# Fitting a minibinder to a clostridial Hpt domain

The site on this Hpt domain-containing protein from Clostridia posed a problem of mixed chemistry. Nonpolar side chains lay among charged and polar groups on a largely helical surface. Covering nonpolar surface is generally favorable, but polar groups that lose their water need new partners. An 85-residue minibinder had to balance these demands.

Target sequence: MNEIMIQLDKLGAESADALARFMDDEEMYTKYIREFPDEPTMTRLTAAVENADYEEAEKAVHALKGIVNNLGFLPLADAAIDMLEELRDDNIEDALDAYKDVVEEYQKFTDVIREWRSAL

Starting binder sequence: MLSLNEKLLKEFKEELKKARENHLDKIDFEFDDPEELKKKEEEFKKEVNKILEEYLKKGADEEEFEKEAKKAIKDFEEIIDNFID

Structure prediction before any mutation:
Amino acid sequence: MNEIMIQLDKLGAESADALARFMDDEEMYTKYIREFPDEPTMTRLTAAVENADYEEAEKAVHALKGIVNNLGFLPLADAAIDMLEELRDDNIEDALDAYKDVVEEYQKFTDVIREWRSAL
Amino acid sequence: MLSLNEKLLKEFKEELKKARENHLDKIDFEFDDPEELKKKEEEFKKEVNKILEEYLKKGADEEEFEKEAKKAIKDFEEIIDNFID
């Protein structure tokens, strides 16, 4: 298990299960981890929430859920799923509460990844 | 020393990894709807089966290489499925 996978697992990731989805190709999996902070979906989600465009927020958080499920970032994936479910049920206040967790978990994962990239 | 089958298997796995990366790069996870995602999944399956057929013609072990092809297809399907629900 490489260094970045160890650090992500401390945040609650299941990186070994995710690596298996990428045919145990550690180089490819690590590439997607390295690129995650630059992925535009979180910016799309944040902008949609700021504009109170909850149809757009639903699409953005659905895409984010797919990305982070595949990468094995489970606490972030769970927060994204909660937000998505509340948006689908038109429970906007509860969705915005879940959004706070999305933002918090996103920051935790991207901070670790950015620190790892700067040390390369 | 690797046997012919072992050498072919190593090359086959590398071609499957390249095909997977190329096909994942074509997917727009923000904008492709489920129908488009399933189309692109079928394109990957077709390429994997084409690669498999080429290696079987070279004398590859049918059972072993079909197992690897099925695994590559199933892993790709799982990636796509995370974006459909």

All structures and binding effects described here were computed, and none was measured. Each variant was made from, and compared with, the best design so far, called the template. Target residues are labelled as such; all others belong to the binder.

## K17Y

K17Y weakened predicted binding. In helix 1, K17 had rested against target D25, whereas the tyrosine variant could not be placed reliably on the target. A flexible, positive side chain may have suited this acidic neighbor better than a bulky ring.

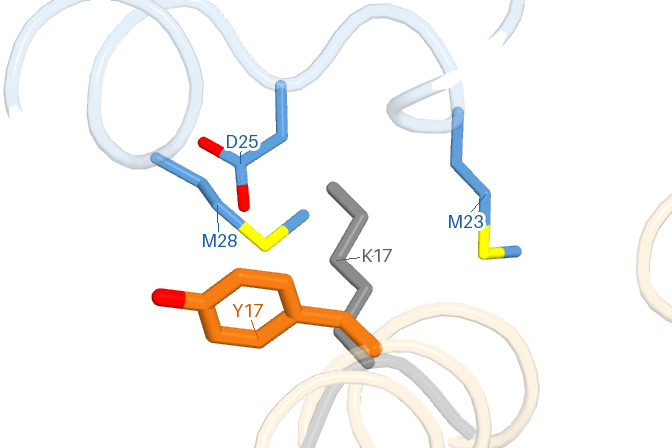
K17Y near target M23, D25 and M28, with the old side chain gray, the new one orange and target residues blue. Throughout, dashed lines are the polar contacts of just the one model drawn; the description keeps to bonds found in a majority of the models.

## E30Y and F83Y

Together, E30Y and F83Y left predicted binding about the same, and neither was kept. Loop residue 30 lost its hydrogen bond to target T41 and its contact with target R44, but shed a negative charge near target E39. In helix 3, Y83 lay against target G66 and I67 as phenylalanine had, while I84 gained a backbone hydrogen bond to target H62. Gains and losses may have cancelled.

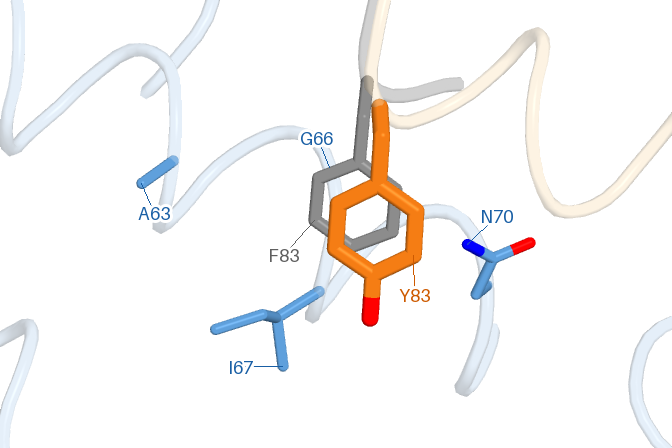
F83Y beside target A63, G66, I67 and N70.

## F29P

With F29P, predicted binding became much stronger, and this variant became the template. Loop residue F29 had only grazed target A63; proline settled against target I67. In helix 1, L24 now met target Y32, and D25 formed a salt bridge with target K31 and a hydrogen bond to target Y32. Meanwhile, I79 lost contact with target F22. Proline restricts the backbone, so it may have shaped the loop in a way that also seated the preceding helix.

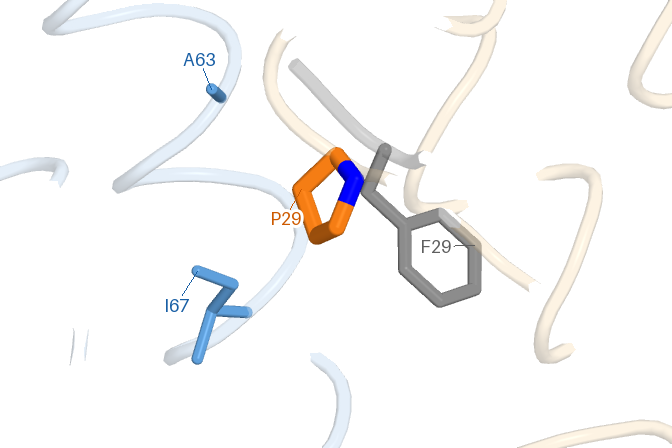
F29P beside target A63 and I67.

## P29L and A72L

P29L with A72L had a strongly negative predicted effect. Yet L29 touched target A63 and I67, and L72 in helix 3 lay against target M23. Contacts shifted nearby: K71 reached that methionine, L16 and K17 left it, and R20 changed polar partners. A looser loop or crowding around target M23 could have outweighed the added packing.

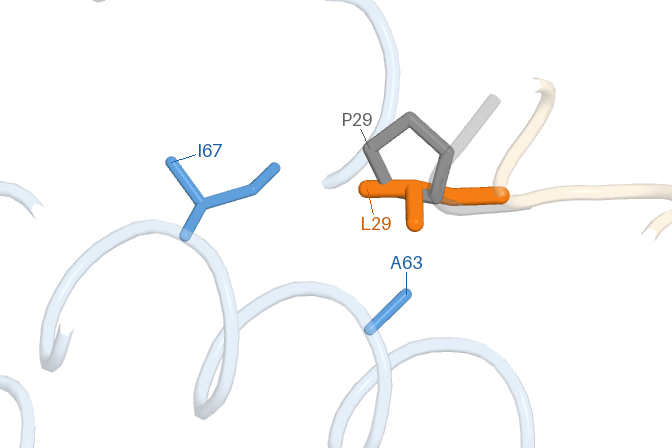
P29L beside target A63 and I67.

## F83N

F83N made predicted binding much weaker, and no dependable binding arrangement emerged. The phenyl ring had covered target G66 and I67. Glycine leaves room for a flat ring to lie close to a helix, a space that small, polar asparagine probably filled poorly.

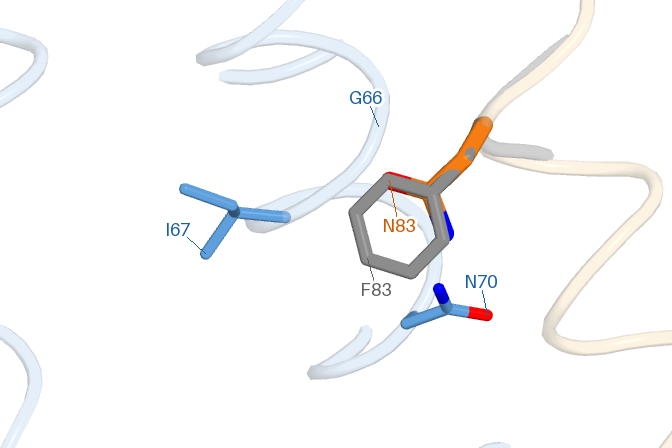
F83N near target G66, I67 and N70.

## K13Y and P29Y

The predicted effect of K13Y with P29Y was negative. In helix 1, Y13 brushed target M23, where lysine had lacked a steady partner. Y29 still met target I67, but I84 lost its backbone hydrogen bond to target H62. Touching the isoleucine was apparently only part of proline's contribution, although K13Y could also have mattered.

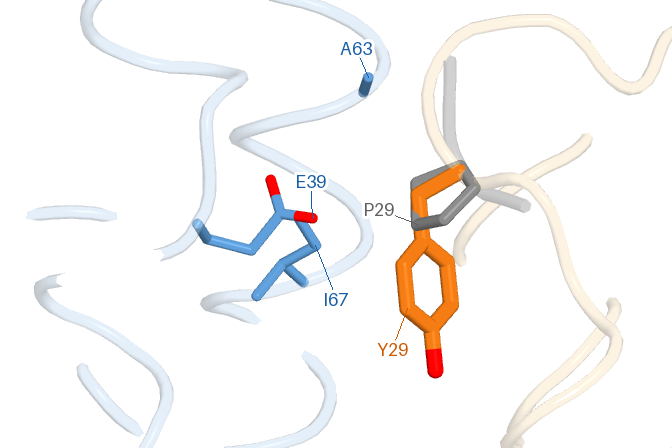
P29Y near target E39, A63 and I67.

## L16M and F83E

Combining L16M and F83E greatly weakened predicted binding and left the binder's placement uncertain. In the template, L16 in helix 1 had contacted target M23, and F83 had covered target G66 and I67. Putting a carboxylate on that nonpolar patch was plausibly costly, though neither substitution was tested alone.

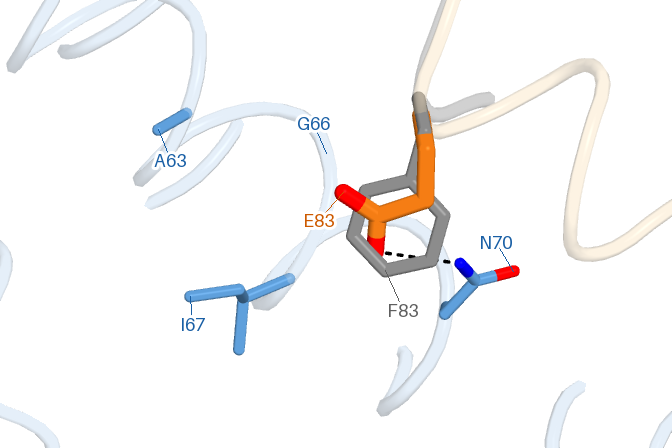
F83E near target A63, G66, I67 and N70.

## E21K and F83L

Predicted binding was much weaker with E21K and F83L. In helix 1, K21 still touched target M28, but the charge reversal removed the salt bridge to target K31. L83 reached target G66 but no longer target I67. Either loss could have contributed.

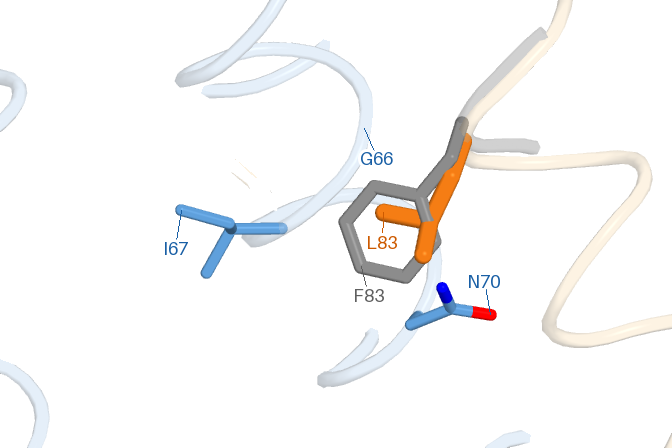
F83L beside target G66, I67 and N70.

## L16Y and E30R

L16Y and E30R together had a large negative predicted effect. Y16 remained against target M23, while residue 30 moved from target R44 to target P40 and no longer placed a like charge near target E39. Additional packing appeared elsewhere, so the contacts did not readily explain the decline.

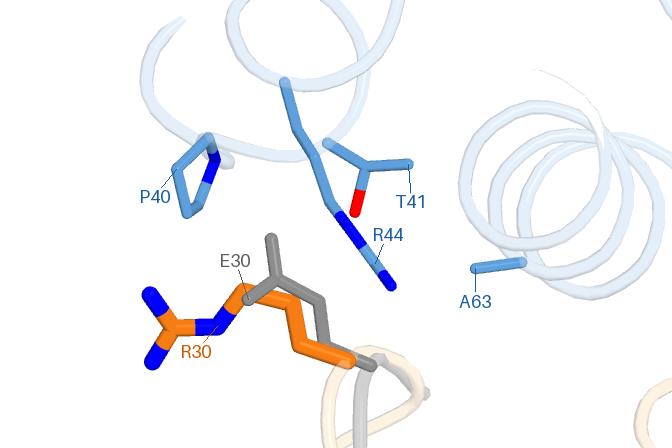
E30R near target P40, T41, R44 and A63.

## E21S and D85E

E21S paired with D85E gave weaker predicted binding. Serine only skimmed target M28 and Y32 and lacked the salt bridge to target K31. At the binder's C-terminus, residue 85 moved its backbone hydrogen bond from target H62 to target K65. The missing salt bridge was again a plausible cause, but was not isolated.

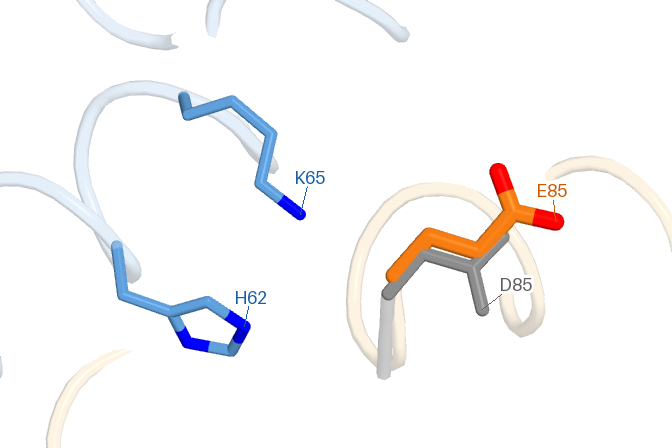
D85E beside target H62 and K65.

## L16R

For L16R, the predicted effect was negative. Arginine kept leucine's contact with target M23, and K71 and D75 joined it there, but K17 lost that contact. The methionine's nonpolar side chain may have favored a compact, uncharged neighbor at position 16.

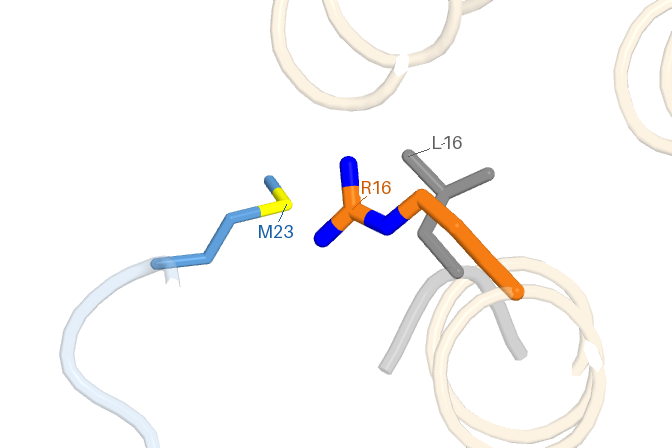
L16R beside target M23.

## K17Q

Predicted binding weakened with K17Q. Lysine had spanned target M23 and D25, whereas glutamine touched only the aspartate. Lysine's long hydrocarbon stem and charged tip probably matched this mixed patch better.

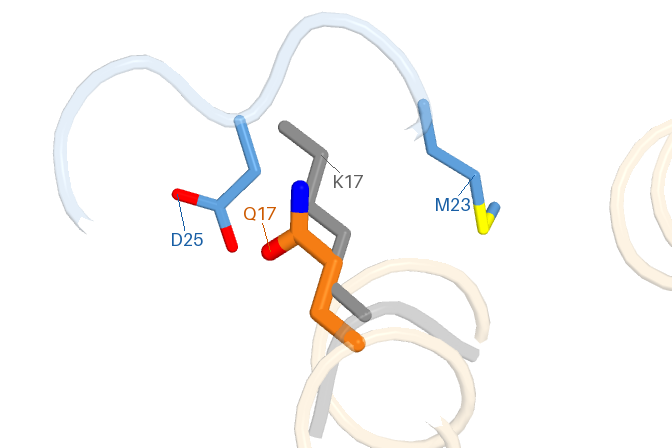
K17Q near target M23 and D25.

## K17R and E30K

K17R with E30K had a negative predicted effect. R17 stayed against target D25, but both it and L16 were now out of contact with target M23. K30 removed the like-charge pairing with target E39, yet lay against positive target R44. Positive charge alone seemed insufficient to preserve lysine's fit at position 17, though either substitution could have caused the decline.

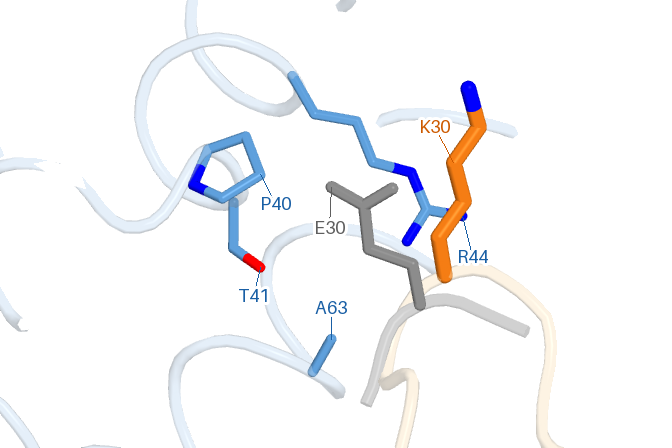
E30K near target P40, T41, R44 and A63.

## P29G

P29G left predicted binding much weaker. Glycine lost proline's contact with target I67. Instead, F31 met target A63 and I67, and D28 approached the like-charged target E39. This rearrangement supported the idea that proline had held the loop in a useful shape.

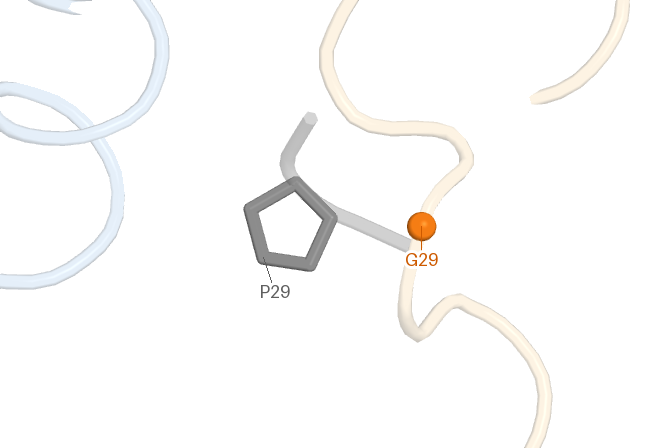
P29G, with the old binder overlaid on the new pose and no target residue close enough to draw.

## E14K and Y55Q

E14K with Y55Q strengthened predicted binding, and both entered the template. Neither position 14 in helix 1 nor position 55 in helix 2 touched the target consistently, before or after. The contacts therefore offered no explanation; an effect on the binder's own fold or overall charge was possible.

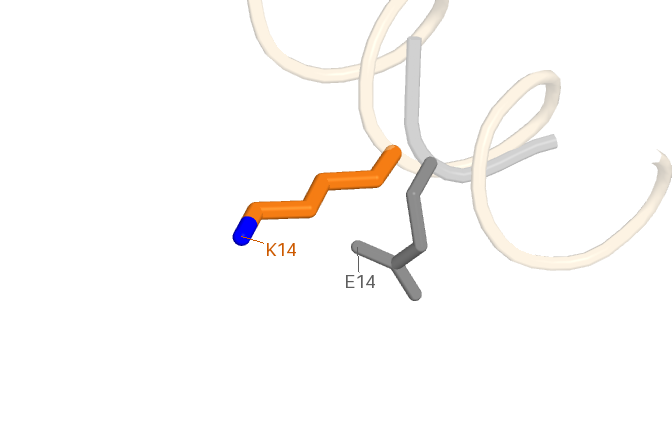
E14K, with no target residue close enough to draw.

## K17W and P29V

The predicted effect of K17W with P29V was strongly negative, and the complex could not be modelled with confidence. The pair removed both the lysine spanning target M23 and D25 and the proline against target I67. Tryptophan's bulk or valine's lack of a backbone-locking ring could have been responsible.

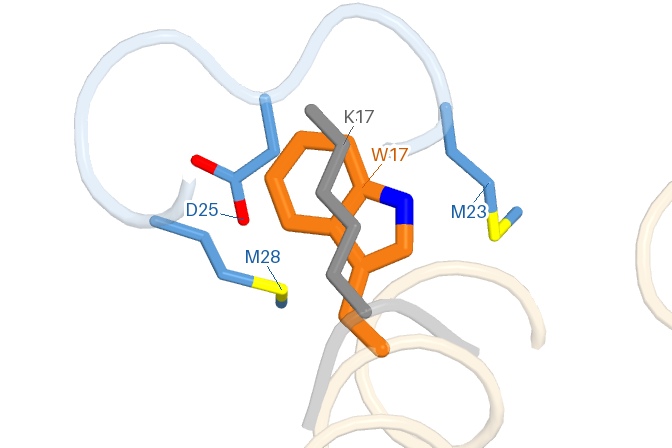
K17W near target M23, D25 and M28.

## L16W and E30W

L16W and E30W made predicted binding much weaker, with no reliable placement of the binder. L16 had rested on target M23, while E30 had hydrogen-bonded to the backbone of target T41 and, through its own backbone, to target R44. Large indole rings may have fitted poorly at either site.

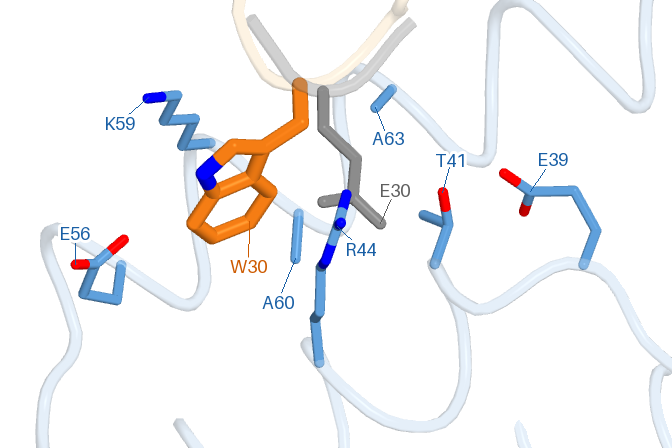
E30W amid target residues including E39, T41, R44 and A63.

## R20M and D85N

R20M with D85N had a positive predicted effect, and both were kept. In helix 1, methionine gave up arginine's hydrogen bond to the backbone of target R21, but added target F22 to its contacts with target M23 and M28. A72 also settled against target M23. N85 made a backbone hydrogen bond to target K65, where aspartate had made only glancing contact. Better nonpolar packing, a better anchored terminus or both may have explained the gain.

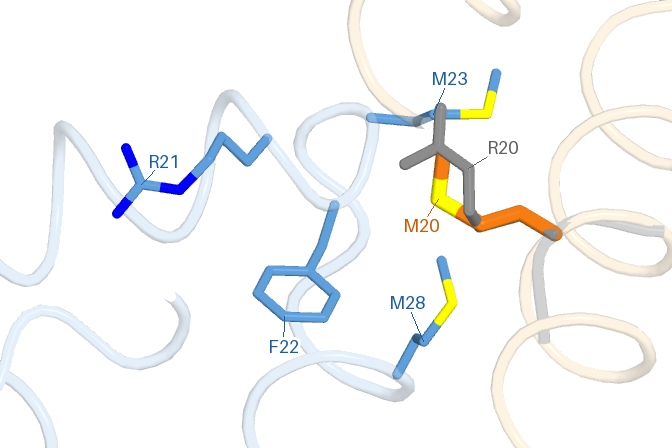
R20M beside target R21, F22, M23 and M28.

## The resulting design

The last variant was the best overall. It carried E14K, R20M, F29P, Y55Q and D85N, its interface was modelled with confidence, and its predicted binding was much stronger than that of the starting design.

Final binder sequence: MLSLNEKLLKEFKKELKKAMENHLDKIDPEFDDPEELKKKEEEFKKEVNKILEEQLKKGADEEEFEKEAKKAIKDFEEIIDNFIN

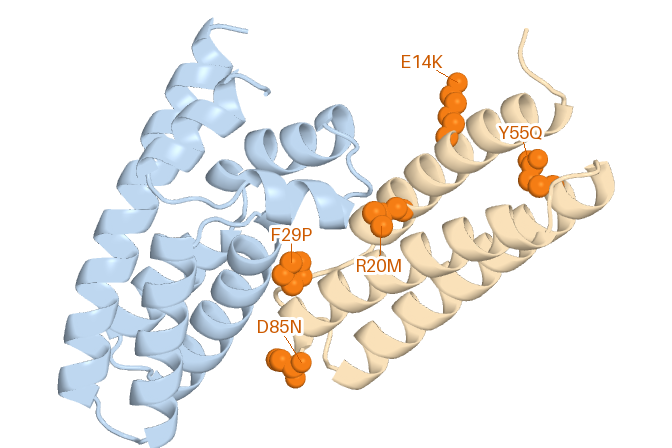
The final complex, with the target pale blue, the binder pale orange and side chains that differ from the start as orange spheres.

## What the predictions favored for this target

The clearest preferences were proline at position 29, against target I67, and an aromatic ring at position 83, over target G66 and I67. Phenylalanine filled the latter role, and tyrosine appeared tolerable in a paired substitution.

Along helix 1, the favored design placed nonpolar L16, M20 and L24 against the patch formed by target F22, M23, M28 and Y32. Complementary charges bordered it, with K17 beside target D25, and binder E21 and D25 paired with target K31. In helix 3, E78 formed a salt bridge with target R21, while I79 and N82 hydrogen-bonded to target N70, although these positions were never varied.

The predictions argued against loosening the loop at position 29, removing the ring at 83, replacing K17 or putting arginine at 16. Paired substitutions also cautioned, less conclusively, against aromatic bulk at 16 and losing the acid at 21. Added contacts alone did not ensure stronger predicted binding; backbone shape and matching chemistry appeared to matter more.